# Reading a nanobody interface through its mutations

The target is a putative phage-associated protein from bacteria, possibly one domain of it: MTTARDVAEYILQLADSEVSDNDVTNLKLQKLVYYVQGFHLAMFDKTVFSDPIAPWQYGPVVSELYHTYKENGGSVIKPTAEYTPTEAFSEEQENLIKEVFNVYGQFSAWKLRDMTHQELPWIEADELKLPEIKVETMRTFFKDHIN

The starting binder is a nanobody (VHH): QVQLQESGGGLVQAGGSLRLSCAASGSIYYIIAGGWYRQAPGKEREFVAGIGWLGRTEYADSVKGRFTISRDNAKNTVYLQMNSLKPEDTAVYYCAVRASLLRPPNLRDEDEYDYWGQGTQVTVSS

A model of the two together, with the target as the first chain:
Amino acid sequence: MTTARDVAEYILQLADSEVSDNDVTNLKLQKLVYYVQGFHLAMFDKTVFSDPIAPWQYGPVVSELYHTYKENGGSVIKPTAEYTPTEAFSEEQENLIKEVFNVYGQFSAWKLRDMTHQELPWIEADELKLPEIKVETMRTFFKDHIN
Amino acid sequence: QVQLQESGGGLVQAGGSLRLSCAASGSIYYIIAGGWYRQAPGKEREFVAGIGWLGRTEYADSVKGRFTISRDNAKNTVYLQMNSLKPEDTAVYYCAVRASLLRPPNLRDEDEYDYWGQGTQVTVSS
């Protein structure tokens, strides 16, 4: 199984390409990784990573992933040189990450935070003071989103 | 760029059947929602059928029970099986595709579709 960092580094490679003007900061990266997991659950009925997602006031965040990139502060993140993923993504997984980047990457971190605050997965976790956003709430919400 | 290749239109006698196909290619990874619309001369374009990623379908009342929309995700293709055709089904049929993940698809709303085909003529003779 791939990890949240594998997804994050793939997104950073997309953002670093010369055909993209889509700068990605730490908090924006967290939201894009969250949306990849959500749509992966909806489209393929399983998680792309097992890392837990926390309902921060900044929106959904993979805590360990946030700390991995913390030294960048609020600056644009460059992909890690010679990063080796845990395992290769399938073609369908790569296509999903690219599509999430194309669609959601157009928004600022603040806008993405605002969007997640209006969606049931974050709302439920925040209202019930859960340490993690429930995978099953994400599955149901994102399935309704694409059907 | 995205290309929608429509096929399967033509001339058929009333009571007959046709199957329309719409294959998506180019810079599109997924058909999140697919739809068929039609426009007869002098009329506004109208919704015929729509299908979501998990197979939820909607139909115009005028075609319900006669037409079936389906999809093949491996081929990025949407189909419209049209049975028991009537002269009033005569129109140019347009394939519409939503590729965006941004919000839930409203299968009946033209503005929710990102790409449109050129149309294929269906003519039903009496």

The site is mostly helical. It combines the target's hydrophobic Phe39, Met43, Phe44 and Leu96 with polar Asn95, Lys98 and Glu99, and takes in the end of the chain shown, Lys143 to Asn147. Numbering is sequential along each chain, not an antibody scheme.

All structures and binding outcomes here are computed predictions, not measurements. Each trial mutates the binder and is compared with the parent sequence, the best design so far.

## p.Ser100His

Q: Ser100 in CDR3 only grazes the target's Glu99 and Val103. What does histidine do here?

A: The variant ranks lower and is dropped. It has no reliable predicted pose, so contacts cannot explain why.

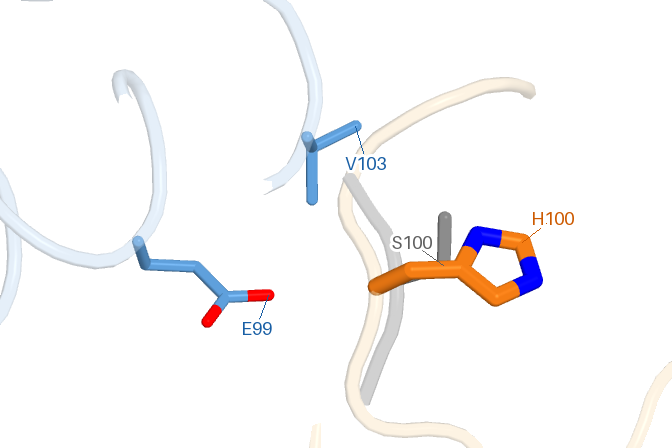
p.Ser100His near target Glu99 and Val103, with the old side chain gray, the new one orange and target residues blue. Only one of the repeated predictions is pictured each time, with dashes for its possible hydrogen bonds; the discussion ignores those that don't recur across predictions.

## p.Tyr30Phe/p.Ile32Phe/p.Ser100His

Q: In CDR1, Tyr30 lies against target Met43, Phe44, Asn95 and Leu96 and hydrogen-bonds to Glu92's backbone, while Ile32 touches target Ile146. What if both become phenylalanine, alongside histidine at the lightly engaged Ser100?

A: This design is predicted to bind far better and becomes the parent sequence. Phe30 keeps the packing without the hydrogen bond, Phe32 reaches target Met43 and Glu99, and His100 hydrogen-bonds to Glu99. Since histidine alone ranks lower, the rings may create a setting that suits it, though neither ring is tested separately.

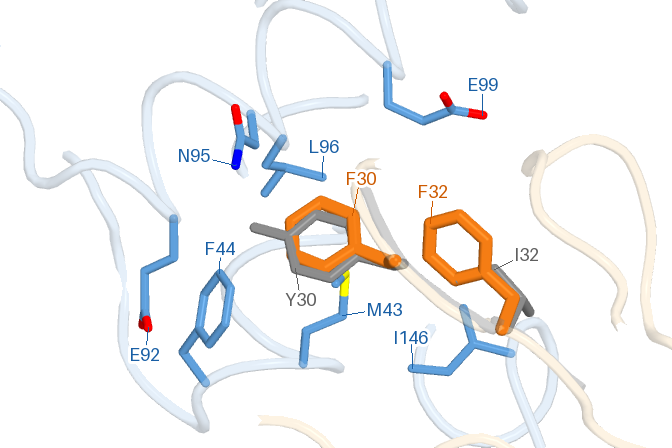
p.Tyr30Phe/p.Ile32Phe with target Met43, Phe44, Leu96 and Glu99.

## p.Trp53Tyr

Q: Trp53 in CDR2 rests on target Met43 and Ile146 and hydrogen-bonds to Met43's backbone. How does a smaller aromatic compare?

A: It ranks higher and is carried forward. Tyr53 keeps both packing partners and trades that bond for one from its own backbone to target Asn147. The binder's Leu54 gains target Ile146, and Leu101 gains target Val100, suggesting that the slimmer ring lets the loops settle closer.

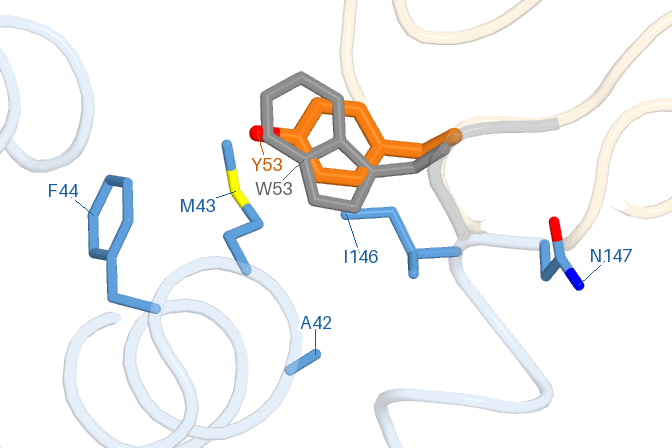
p.Trp53Tyr with target Met43, Ile146 and Asn147.

## p.Phe30Ala/p.Arg56Thr/p.Leu102Phe

Q: Phe30 covers the target's Met43–Phe44–Leu96 patch, Arg56 hydrogen-bonds to target Asn147, and Leu102 brushes target Val103, Tyr104 and His145. What follows from shrinking the first two and enlarging the third?

A: The combination is predicted to impair binding severely, so the parent stays. Thr56 still bonds to Asn147 and Phe102 reaches target Phe107, but Ala30 has no lasting contact. Uncovering the hydrophobic patch is the likeliest cost.

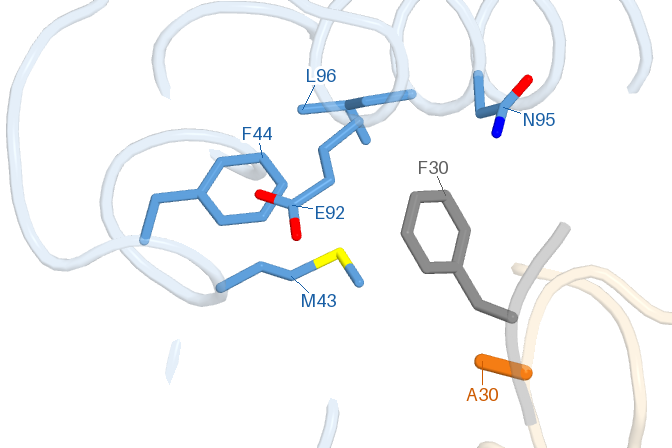
p.Phe30Ala with target Met43, Phe44, Asn95 and Leu96.

## p.Arg103Pro

Q: Arg103 in CDR3 just skims target His145. Does a rigid, uncharged proline matter?

A: The ranking is essentially unchanged, and the parent is retained. Pro103 makes no steady contact. Leu102 settles against target Val103, Tyr104 and Phe107, while Tyr53 loses its bond to target Asn147. The arginine appears dispensable.

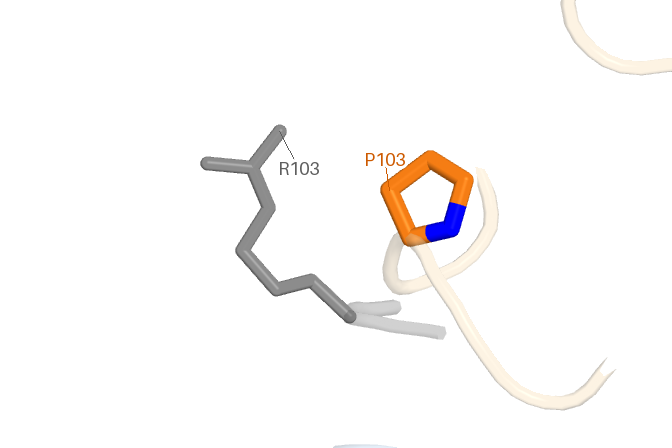
p.Arg103Pro, with no target residue close enough to be drawn.

## p.Tyr29Asn/p.Tyr53Arg/p.Ala99Ile

Q: Tyr29 leans on target Asn95 and Lys98, Tyr53 sits on target Met43 and Ile146, and Ala99 grazes target Glu99. How do two polar replacements and a bulkier hydrophobe fare?

A: They rank far lower and are discarded. Asn29 hydrogen-bonds to Asn95 but loses Lys98, Arg53 keeps tyrosine's partners, and Ile99 adds nothing. His100 also loses its bond to Glu99. A small amide may be a poor substitute for a broad ring, though the blame cannot be assigned.

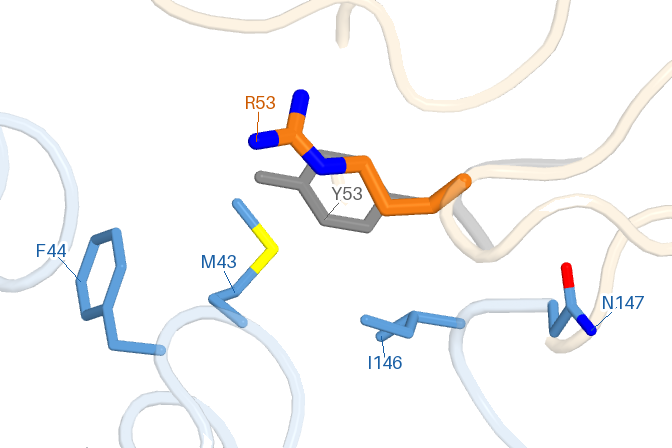
p.Tyr53Arg with target Met43, Ile146 and Asn147.

## p.Gly52His/p.Gly55Leu/p.Ala99Asp

Q: Gly52 lies at the edge of target Asn147, Gly55 bonds to it through the backbone, and Ala99 lightly touches target Glu99. What happens when all three grow?

A: The changes are predicted to destabilize the complex strongly and are not kept. No dependable pose emerges. Leu55 might strain a turn that suits glycine, or Asp99 might repel Glu99, but both are conjecture.

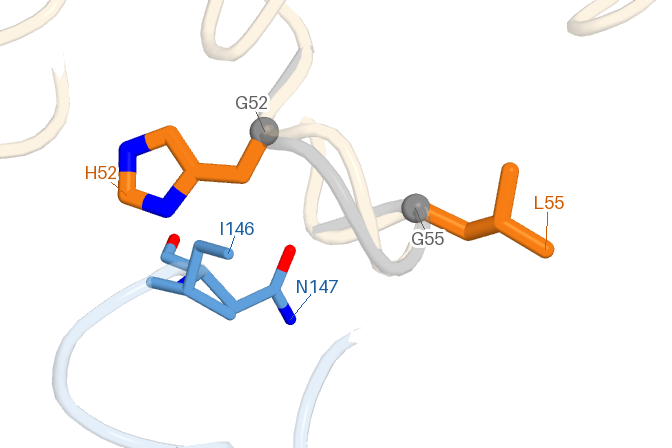
p.Gly52His/p.Gly55Leu laid onto the parent's pose, near target Ile146 and Asn147.

## p.Phe30Ile/p.Leu102His/p.Pro104Tyr

Q: Phe30 spans target Met43, Phe44, Asn95 and Leu96, while Leu102 skims target Val103, Tyr104 and His145, and Pro104 rests on that histidine. What do isoleucine, histidine and tyrosine bring?

A: Predicted binding is much worse, and the parent stands. Ile30 keeps Met43 and Asn95 but misses Phe44 and Leu96. The binder's His102 only grazes His145, and its new Tyr104 takes over proline's contact. Position 30 probably needs reach as well as hydrophobicity.

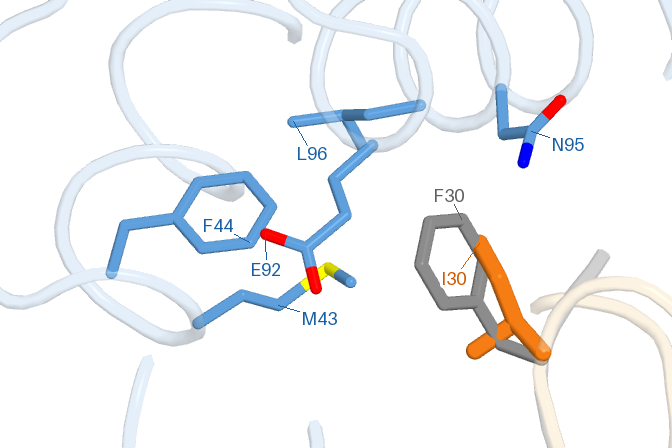
p.Phe30Ile with target Met43, Phe44, Asn95 and Leu96.

## p.Leu102Val

Q: Leu102 sits loosely beside target Val103, Tyr104 and His145. What does shortening it do?

A: It ranks about level, so leucine stays. Val102 still brushes Tyr104 and His145, while Leu101 loses target Val100. With such light contact, the side chain's length seems to matter little.

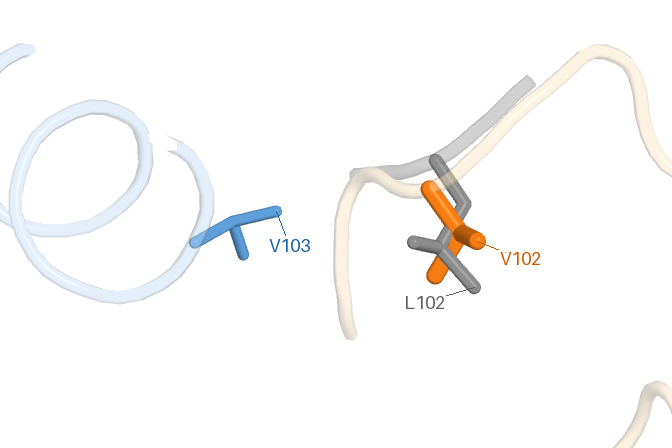
p.Leu102Val beside target Val103.

## p.Phe32Tyr/p.Tyr53His/p.Arg56His

Q: Phe32 touches target Met43, Glu99 and Ile146, Tyr53 shares Met43 and Ile146, and Arg56 holds target Asn147. How does a set of polar rings perform?

A: It is expected to hurt badly and is set aside. Without a trustworthy pose, the cause is open, although added polarity around Met43 and Ile146 is one possibility.

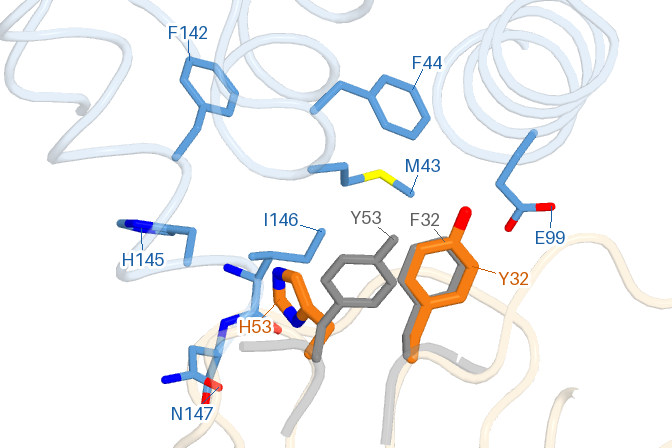
p.Phe32Tyr/p.Tyr53His laid onto the parent's pose, with target Met43, Glu99 and Ile146.

## p.Phe32His

Q: Phe32 bridges the target's nonpolar Met43 and Ile146 and its acidic Glu99. What does histidine alone change?

A: The design is predicted to bind worse, so phenylalanine remains. His32 keeps Met43 and hydrogen-bonds to Glu99, but loses Ile146, and His100's bond to Glu99 disappears. The new bond seems merely to replace an existing one, at the cost of hydrophobic surface.

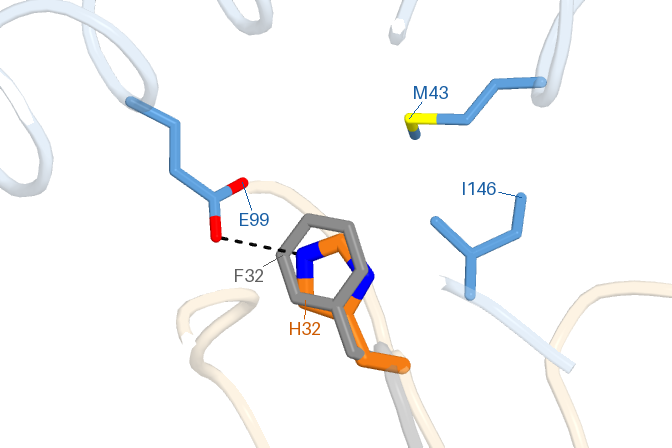
p.Phe32His with target Met43, Glu99 and Ile146.

## p.Arg56Lys

Q: Arg56 lies against target Asn147, hydrogen-bonding through both backbone and side chain. How does lysine compare?

A: The two rank about the same, and arginine is kept. Lys56 retains the packing and the backbone bond, which suggests that arginine's side-chain bond contributes little.

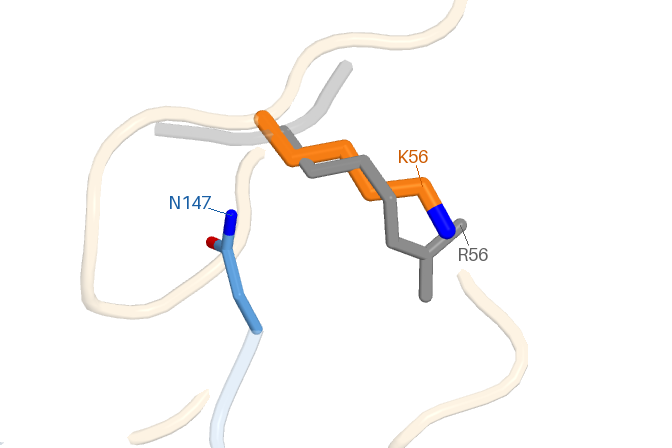
p.Arg56Lys beside target Asn147.

## p.Tyr53Arg/p.Leu54Gly/p.Leu102Ile

Q: Tyr53 contacts target Met43 and Ile146, Leu54 covers target Lys143, Ile146 and Asn147, and Leu102 is loosely engaged near target His145. What comes of arginine, glycine and isoleucine?

A: The variant falls far lower in rank and is rejected. Arg53 still packs and Ile102's backbone bonds to His145, but Gly54 hardly reaches the target. The binder's Phe32 and Leu101 also lose Ile146, so poorer coverage of the target's tail is a plausible cause.

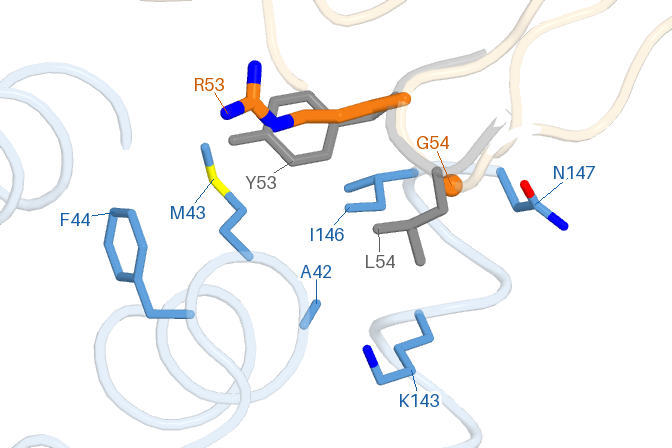
p.Tyr53Arg/p.Leu54Gly with target Met43, Lys143, Ile146 and Asn147.

## p.Gly52Lys/p.Arg103Pro/p.Glu112Asp

Q: Gly52 grazes target Asn147, Arg103 grazes target His145, and Glu112 has no steady partner. What do these three substitutions do together?

A: They are predicted to improve binding, and all enter the parent sequence. Lys52 packs against Asn147, while Pro103 and Asp112 make no lasting contact. Tyr53's backbone bond shifts to target Ile146, Leu101's backbone bonds to His145, and Leu102 engages target Val103. Proline alone was neutral, making lysine the likeliest contributor, though it is not isolated.

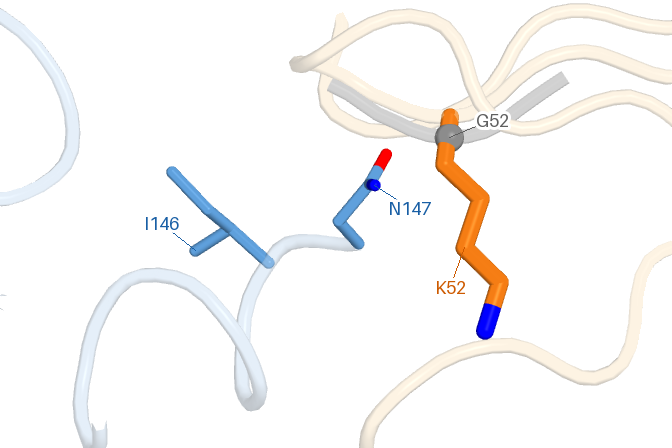
p.Gly52Lys with target Ile146 and Asn147.

## p.Tyr53Glu/p.Leu54Phe/p.Leu102Ile

Q: Tyr53 and Leu54 flank target Ile146, and Leu102 now lies against target Val103, Tyr104 and Phe107. What is the effect of an acid, a ring and a branched isomer?

A: A large drop in rank leaves the parent in place. No pose is predicted with confidence. A carboxylate beside target Met43 and Ile146 could be costly, but no contacts are available to confirm it.

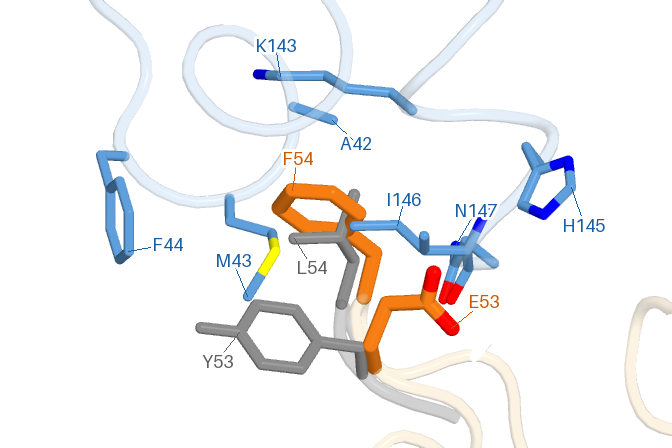
p.Leu54Phe/p.Tyr53Glu laid onto the parent's pose, with target Met43, Lys143 and Ile146.

## p.Leu54Gly/p.Leu102Thr/p.Pro104Tyr

Q: Leu54 covers the target's tail, Leu102 meets target Val103, Tyr104 and Phe107, and Pro104 touches target His145. How do glycine, threonine and tyrosine fare?

A: They are expected to hurt and are not adopted. Gly54 only skims the tail, Thr102 exchanges packing for a backbone bond to His145, and the binder's Tyr104 finds no steady partner. Lost packing at all three positions probably outweighs that bond.

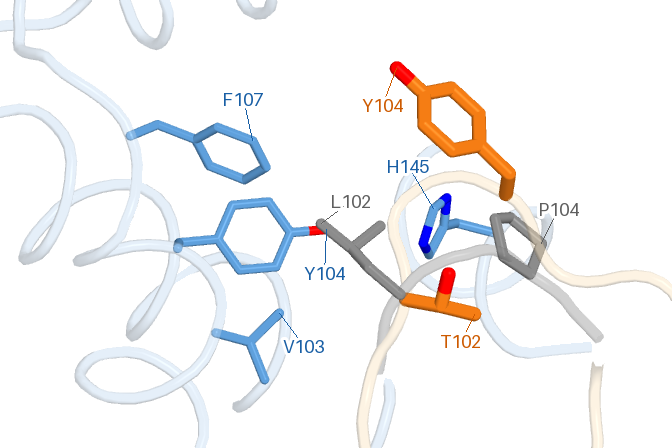
p.Leu102Thr/p.Pro104Tyr with target Val103, Tyr104, Phe107 and His145.

## p.Ile28Thr/p.Tyr29Leu/p.Ala99Asn

Q: Ile28 has no regular contact, Tyr29 lies along target Asn95, Lys98 and Glu99, and Ala99 brushes Glu99. What do threonine, leucine and asparagine offer?

A: The variant is predicted to bind far worse, so the parent holds. Leu29 reaches only Asn95, Thr28 and Asn99 add nothing, and His100's bond to Glu99 is lost. As in the Asn29 variant, losing the ring may matter, but both variants also change Ala99.

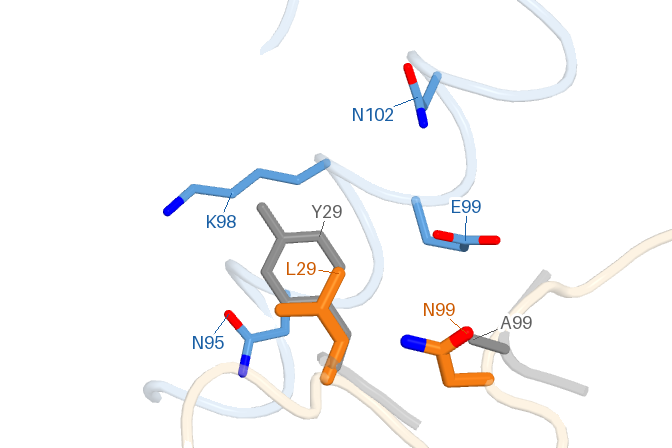
p.Tyr29Leu/p.Ala99Asn with target Asn95, Lys98 and Glu99.

## The resulting design

The best design carries p.Tyr30Phe/p.Ile32Phe/p.Gly52Lys/p.Trp53Tyr/p.Ser100His/p.Arg103Pro/p.Glu112Asp. It ranks far higher than the start, and its interface is predicted with confidence.

Its sequence is: QVQLQESGGGLVQAGGSLRLSCAASGSIYFIFAGGWYRQAPGKEREFVAGIKYLGRTEYADSVKGRFTISRDNAKNTVYLQMNSLKPEDTAVYYCAVRAHLLPPPNLRDEDDYDYWGQGTQVTVSS

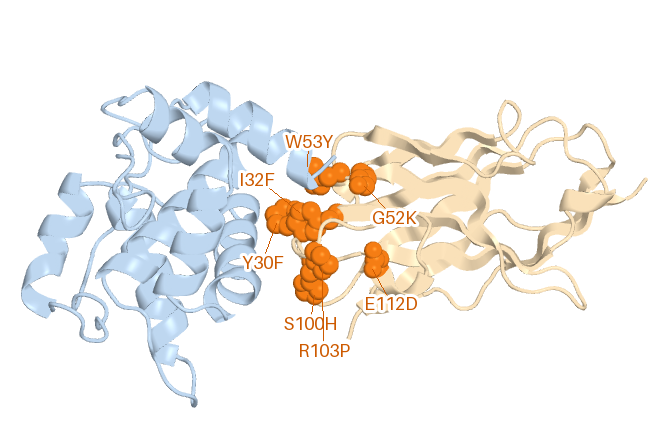
The final complex, target pale blue and binder pale orange, with side chains that differ from the start as orange spheres.

## What this target wants

The predictions favor aromatic coverage of the target's helices: binder Phe30 over Met43, Phe44 and Leu96, Phe32 between Met43 and Glu99, and Tyr29 along Asn95 and Lys98. In that setting, binder His100 hydrogen-bonds to target Glu99. Leu101, never varied, packs against target Phe39, Val100 and Tyr104.

At the target's tail, they favor Tyr53 over tryptophan, Leu54 against Ile146, and Lys52 beside Asn147, which the backbone of binder residues 54 to 56 also holds. There is latitude for lysine at binder position 56, valine at 102 and proline at 103.

The predictions argue against histidine at binder position 32. On weaker evidence from combined mutations, they also discourage losing the rings at 29 and 30, charge at 53, glycine at 54, and enlarging Gly55 or Ala99. Across these models, a new hydrogen bond rarely makes up for lost packing.